# Fitting a minibinder to a bacterial PIN-domain protein

A tryptophan sits on a helix of this target, its broad ring offering both a greasy surface and a hydrogen-bond donor. The rest of the site includes nonpolar strand residues and loops dotted with charges. The target is a putative nucleic-acid-binding protein from bacteria that contains a PIN domain, and its partner here is a 77-residue minibinder.

Target sequence: MKVALDTNILAYAEGVNGGARQATTNTWLEAAPIGDVVIPAQALGELFNLLVRKAGRSPADAQEAVLAWRNAYPVVDTSAEIVVQAARLVAHHGLSTWDAVILAAAGAAGCRLLLSEDLQDGFNWGGLTVVNPYTASDRSTDRSTSAKASVDRPASDPYPPLGWLR

Starting binder: PPEFSREEIAEVAEYVERFLANEDNYEELLIEGHIIYVVARQAAGRPGNPASSFDPLDPESIDKLRGLLAYLKAELQ

Folding the sequences together gives this model.
Amino acid sequence: MKVALDTNILAYAEGVNGGARQATTNTWLEAAPIGDVVIPAQALGELFNLLVRKAGRSPADAQEAVLAWRNAYPVVDTSAEIVVQAARLVAHHGLSTWDAVILAAAGAAGCRLLLSEDLQDGFNWGGLTVVNPYTASDRSTDRSTSAKASVDRPASDPYPPLGWLR
Amino acid sequence: PPEFSREEIAEVAEYVERFLANEDNYEELLIEGHIIYVVARQAAGRPGNPASSFDPLDPESIDKLRGLLAYLKAELQ
């Protein structure tokens, strides 16, 4: 089965936002826990822009990062059909355009999961489910408070609260 | 409900088995635990019914995941 990665997963793997989630993200990717990872082409374009505009990388260094991702994983191209499906997602579910393109590309590739921080955890569309893997930090705070004998917290991670609602 | 192929069900079941075999490492496998629980529910046809949070450090959550594994294995017969 296939798992798609949104832009913020790639950005965290590259150490964006101080690198707090970098190790956790790369550990999961190296374990390759289920099926094959695929990357929507839109997410690579957004990663490039984010590395240059927010992470202060030269365009050459950002290009090398994008190329390394493309060489490591299959990339799902953005077809006209994907753009049409994305427009339906915006109209029916209120997604942002670029998030909808990423989700539609994941659907077109036959993915069962899209890993994303920006989309609602547990959102299901046509047998594709969005998972936010980073909700664990909320639970880490609760566990530290409950454990009176220890106030130490791991560096930023990694107890996912499940986004499931009744 | 989404239709998982028998190959996909087998892959999910194998992933659940490997996760459950790593009891000593559940604290390091929190992301995998969340991902595996979501996909195991989808493969079992239970995607839209969030009754409770999944916590791989909670024995009750682990027991729910074992129940999903038994269901998925029965589907492969």

The structures and binding outcomes below are all computed predictions, with no measurements behind them.

In the starting model, the binder's second helix lays I31, E32 and I35 against that tryptophan, target W28, while binder V38 and V39 reach the target's strands. The first helix runs past target M1, I34 and R112, and binder loops touch the margins. Each trial edits the best design so far and is compared with it.

## The charged margins

Trial 1 makes E8R in the binder's first helix, where the glutamate forms a salt bridge with target R112. In the prediction, E8R appears highly detrimental to binding, and it is dropped. No reliable bound arrangement emerges. The likely cause is the charge reversal, which replaces an attraction with two arginines facing each other.

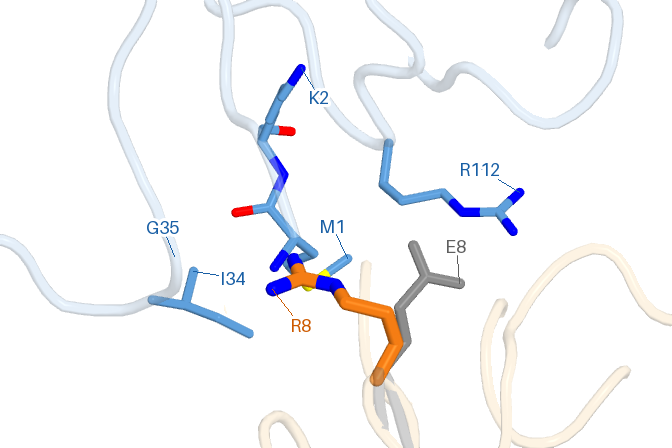
E8R overlaid on the earlier pose, with the old side chain gray, the new one orange, and target residues including M1 and R112 blue. In every panel, a dashed line is a polar contact in that particular model; the discussion ignores those that don't recur across predictions.

Trial 2 combines H34L, S53W and D55Y. Binder H34, on the second helix, hydrogen-bonds to target D121, while loop residues S53 and D55 respectively touch target R139 and pair with target R143. I'd call the trio a predicted loser for binding, and it is set aside. The binder sits differently, with L34 on target V131, W53 on target Y159 and Y55 on target R139. The new packing may not repay the lost polar bonds.

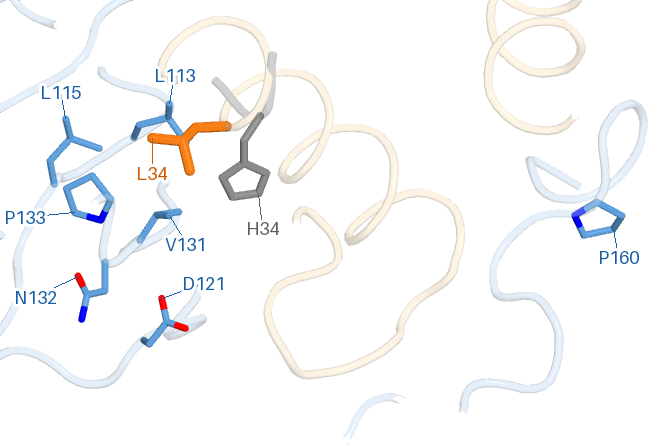
H34L among target residues including L115, D121, V131 and P133.

Trial 3 makes P2Y, Y15F and S52I. Binder P2 lies against target G127, first-helix Y15 rests on target I34, and loop residue S52 has no consistent partner. The modelled complex binds far less tightly than the best design so far, which stays in place. Without a dependable structure, the loss cannot be traced to any one edit.

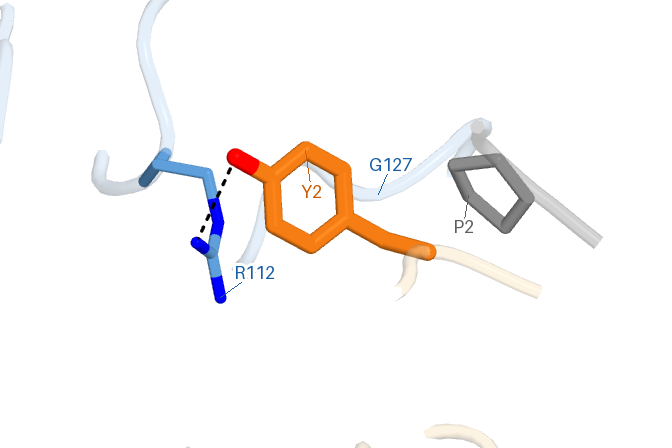
P2Y beside target R112 and G127.

Trial 4 tries F54Y in the binder loop after the second helix, where F54 has a backbone hydrogen bond with target R139. F54Y vs. the best design so far: about equivalent in predicted binding, and not kept. The binder shifts, and Y54 has no lasting target contact, which suggests that this bond is dispensable.

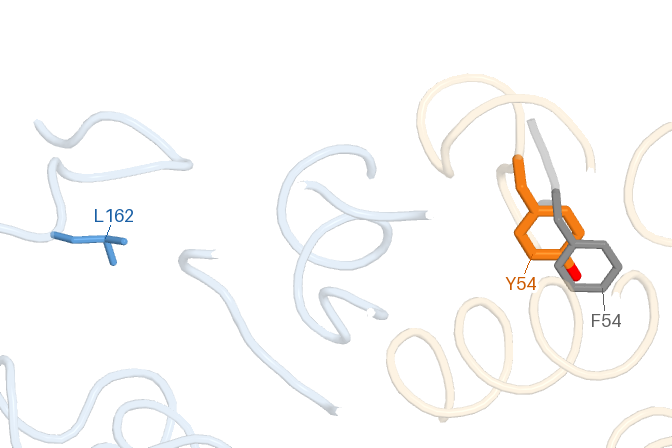
F54Y with target L162.

## The first helix and the target's P33–I34 loop

Trial 5 makes Y15L, replacing the binder ring that rests on target I34 with a branched side chain. Y15L appears inconsequential for predicted binding, so tyrosine stays. Leucine still meets target I34, and a shift brings binder I35 against it too, perhaps compensating for the missing ring in this setting.

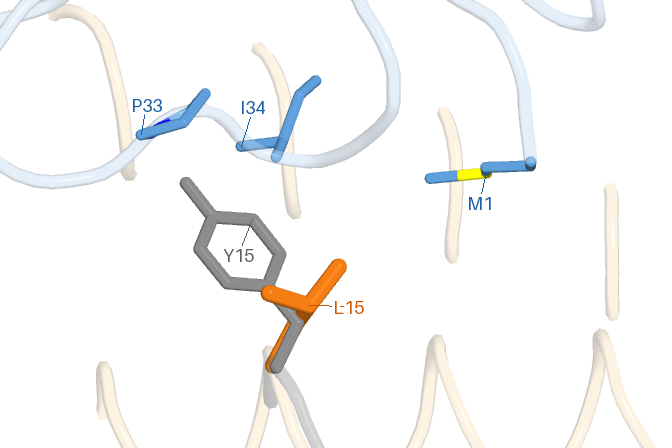
Y15L near target M1, P33 and I34.

Trial 6 tests Y15F alone, removing only the hydroxyl from the ring on target I34. I'd call Y15F a predicted winner for binding, and it is carried forward. The binder adjusts, and F15 covers target P33 as well as I34. Aromatic rings pack well against proline, so the wider contact plausibly explains the gain. It also suggests that trial 3 suffered from its other edits or from the combination.

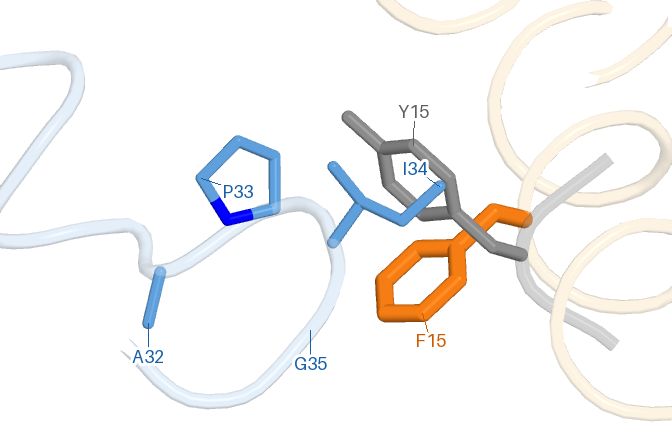
Y15F along target A32, P33, I34 and G35.

## The second helix and the surface around target W28

Trial 7 brings together F4R, L30F and V39F. Near the binder's N-terminus, F4 leans on target R112, while second-helix L30 and V39 touch target A136 and M1, respectively. This complex is predicted to bind much less tightly than the best design so far, and the edits are discarded. The binder's placement becomes uncertain. Charge repulsion at target R112 or crowding by the new rings could be responsible.

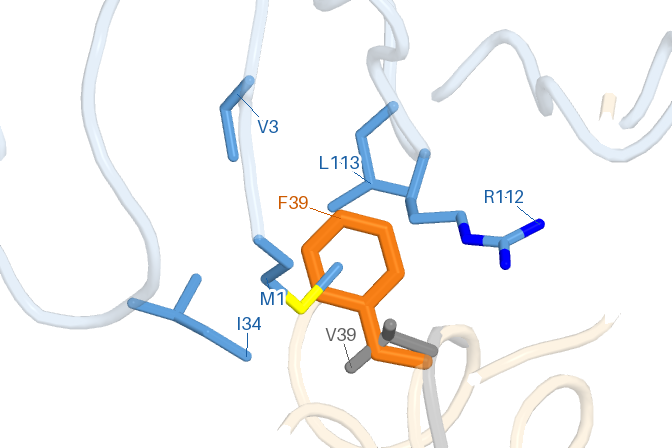
V39F overlaid on the earlier pose, near target M1, V3, I34 and L113.

Trial 8 makes I31S, at a second-helix position nestled among target T24, W28, P133 and Y134. I31S vs. the best design so far: much weaker in predicted binding, so isoleucine remains. The model offers no convincing complex. Serine is small and polar, and probably leaves this largely nonpolar niche unfilled.

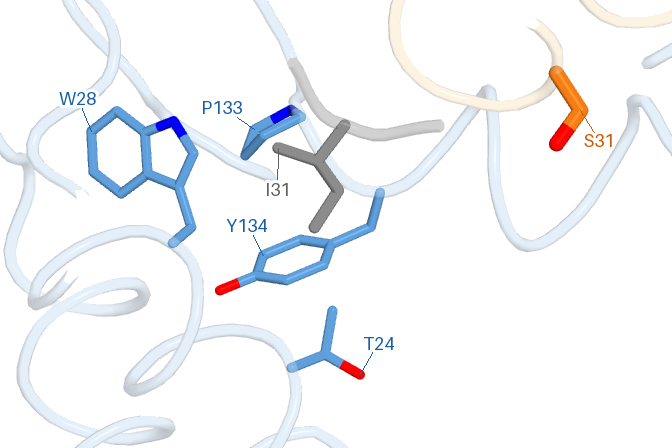
I31S overlaid on the earlier pose, among target T24, W28, P133 and Y134.

Trial 9 tries I31E, replacing the same isoleucine beside target W28 and P133 with a longer, charged residue. I31E appears strongly detrimental to computed binding and is not kept. Again, no clear docking arrangement emerges. Burying a carboxylate is costly, and together with the serine result this suggests that the position needs nonpolar bulk.

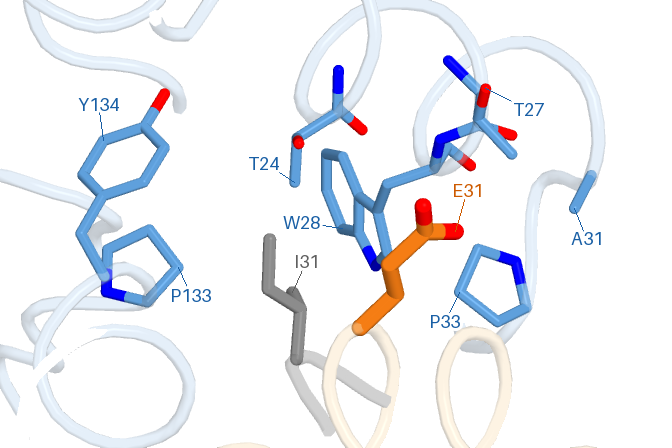
I31E overlaid on the earlier pose, with target residues including T24, T27, W28 and P133.

## The binder's long loop and the adjoining helix

Trial 10 makes N49V in the binder's long loop, where asparagine only grazes target D121 and G122. I'd call N49V a winner for modelled binding, and it joins Y15F in the best design so far. Valine itself merely brushes target G122, but the binder shifts. Its P50 now rests on target D121, its A51 gains a backbone hydrogen bond with that aspartate, and its Q42 bonds to the backbone of target R112. Binder L30 leaves target A136. The benefit seems indirect, perhaps coming from a better-seated loop.

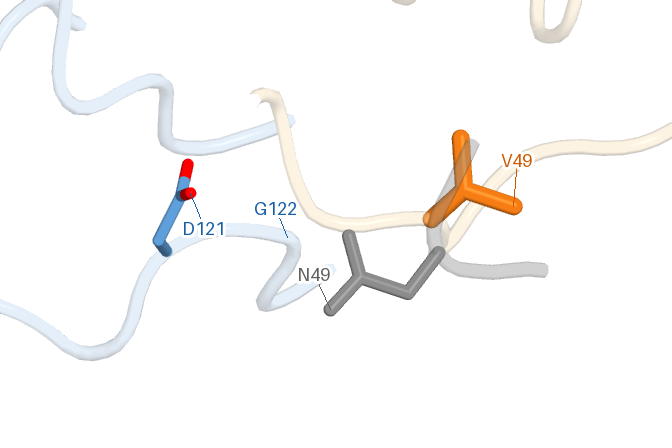
N49V next to target D121 and G122.

Trial 11 combines E32K, A51V and D55L. Binder E32 lies against target W28 and P33, binder A51 has its backbone bond with target D121, and binder D55 skims target R139. The resulting complex is expected to bind far less tightly than the best design so far, and none of the edits is kept. No trustworthy structure shows why, though the charge reversal or a disturbed loop could contribute.

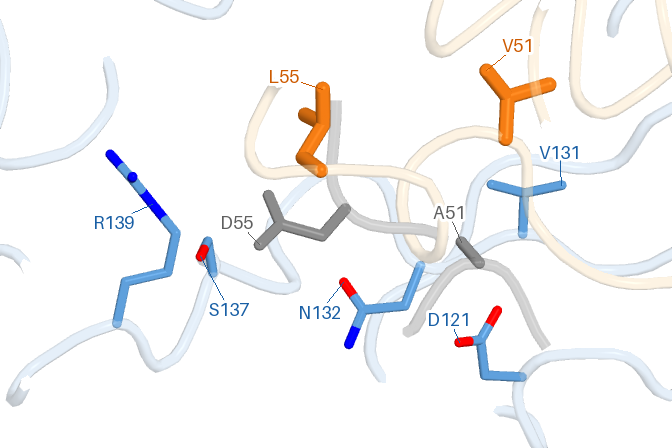
D55L and A51V overlaid on the earlier pose, near target D121, N132, S137 and R139.

Trial 12 makes E32D, I35Y and I36K, all on the second helix. Binder E32 touches target W28 and P33, binder I35 meets target W28 and L115, and binder I36 just reaches target I34. This set vs. the best design so far: far weaker by prediction, and dropped. The binder finds no well-defined seat. A shorter acid, a bulky ring and a new charge might each fit this nonpolar surface poorly, but their effects cannot be separated.

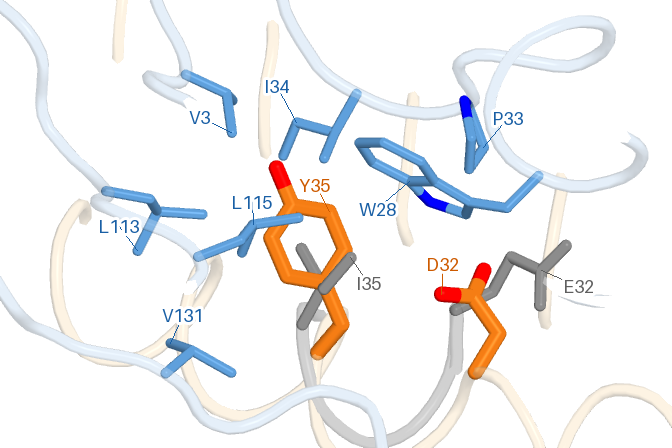
I35Y and E32D overlaid on the earlier pose, facing target W28, P33, L113 and L115.

## The binder's N-terminus and target R112

Trial 13 tries P2W, where the binder's proline now has a backbone hydrogen bond with target R112. P2W appears detrimental to predicted binding, so proline stays. Tryptophan keeps the bond and adds contact with target G126, while binder V12 meets target M1. These contacts don't explain the loss, though proline's rigidity may help hold the terminus in shape.

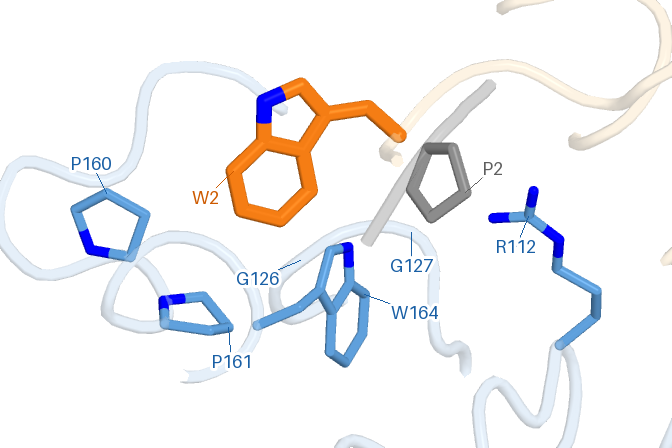
P2W near target R112, G126, G127 and W164, with the old binder overlaid on the new pose.

Trial 14 makes F4A, removing the binder ring that lies against target M1 and R112. I'd call F4A a loser for computed binding, and it is left behind. The binder shifts, and alanine scarcely reaches target R112. A methyl group probably cannot replace the broad surface that phenylalanine offers to those long side chains.

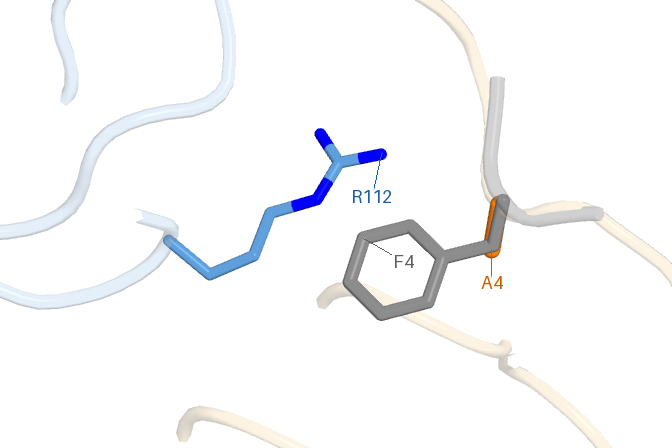
F4A beside target R112, with the old binder overlaid on the new pose.

## The target's P33–I34 loop and N124

Trial 15 combines E32Y, P47S and V49I. Binder E32 rests on target W28 and P33; in the binder's loop, P47 contacts target N124 and V49 grazes target G122. The modelled complex binds much less tightly than the best design so far, and the set is rejected. Binder Y32 keeps both partners and adds packing and a hydrogen bond at target A31. However, binder S47 hardly reaches target N124, and binder I49 has no steady partner. Binder I31 also trades target T24 and P133 for T27, and binder I35 loses target L115. That disturbed central packing may outweigh the local gains.

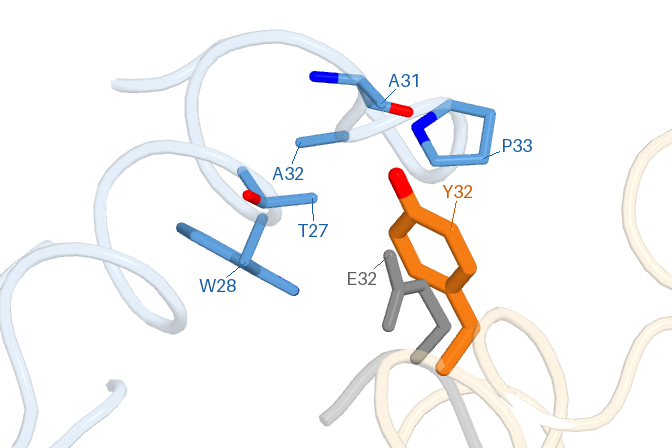
E32Y beside target T27, W28, A31 and P33.

Trial 16 makes F15Y, I36L and G48P. Binder F15 covers target P33 and I34, binder I36 lightly touches target I34, and loop residue G48 skims target G122 and N124. These edits vs. the best design so far: much stronger in predicted binding, and all are carried forward.

Binder Y15 keeps both partners, L36 settles onto target I34, and P48 rests on target N124. Binder E11 also reaches target I34, and binder E32 gains hydrogen bonds to target W28 and the backbone of target I34, though binder Q42 loses its bond to target R112. Leucine's shape may fit better, and proline may steady the loop, but no edit can take individual credit. In particular, this doesn't show that tyrosine beats phenylalanine.

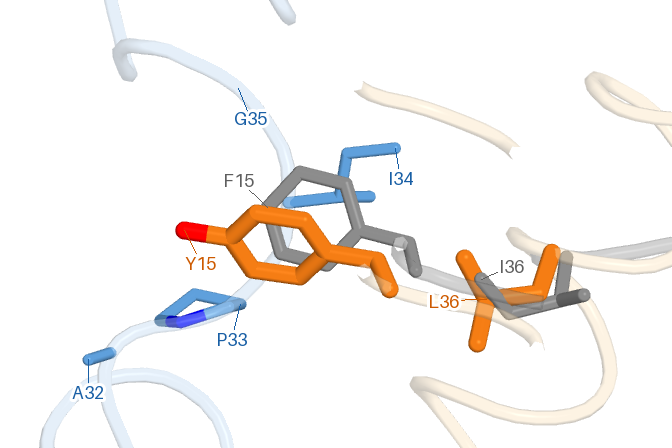
F15Y and I36L along target A32, P33, I34 and G35.

Trial 17 revisits Y15L, now with the binder's tyrosine lying across target P33 and I34. Here Y15L appears highly detrimental to predicted binding, and tyrosine is retained. Leucine touches only target I34. Binder E11 and V12 lose that residue, and binder E32 loses its hydrogen bond to target W28, although V12 gains target M1 and binder I35 gains target I34. The same edit is about neutral in trial 5, so the ring probably now supports contacts that the starting design lacks.

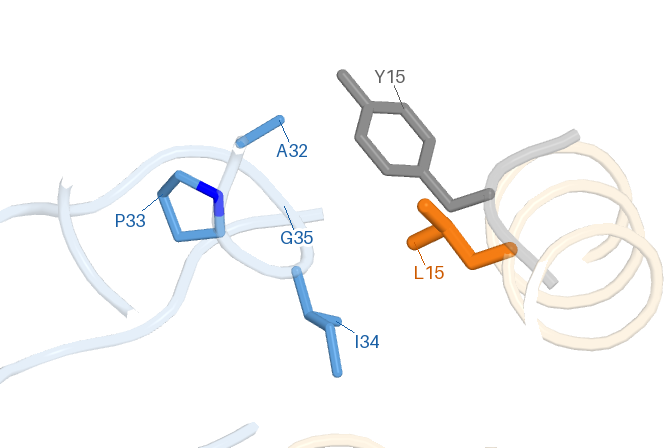
Y15L beside target A32, P33, I34 and G35.

## What the target wants from a binder

The best design overall comes from trial 16 and is predicted to bind far more tightly than the start. It carries I36L, G48P and N49V, with position 15 back at tyrosine.

Final binder: PPEFSREEIAEVAEYVERFLANEDNYEELLIEGHILYVVARQAAGRPPVPASSFDPLDPESIDKLRGLLAYLKAELQ

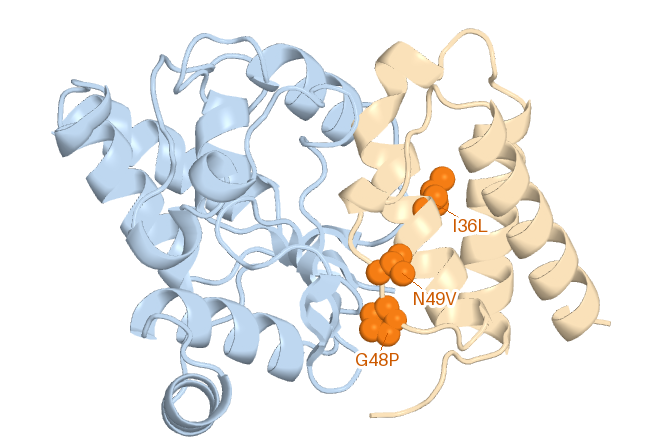
The whole final complex, with the target pale blue, the binder pale orange, and the side chains changed by I36L, G48P and N49V as orange spheres.

The predictions favor a nonpolar helix face across target W28 and the neighboring strands. Binder I31 has the clearest case for hydrophobic bulk. Binder I35, L36, V38 and V39 extend that face, with E32 and Q42 adding hydrogen bonds, though none of these is tested alone.

Along the first helix and N-terminus, the models favor an acid at binder position 8 to pair with target R112, proline at 2, phenylalanine at 4, and an aromatic ring at 15 spanning target P33 and I34. In the long loop, they favor valine over asparagine at 49, and the best design pairs it with proline at 48, seating the loop against target D121 and N124.

The predictions argue against a positive charge facing target R112, a small polar or acidic residue at binder position 31, and removing the rings at 4 or, in the final design, 15. Extra bulk is no sure help either: a larger side chain can add contacts while the design's predicted binding falls.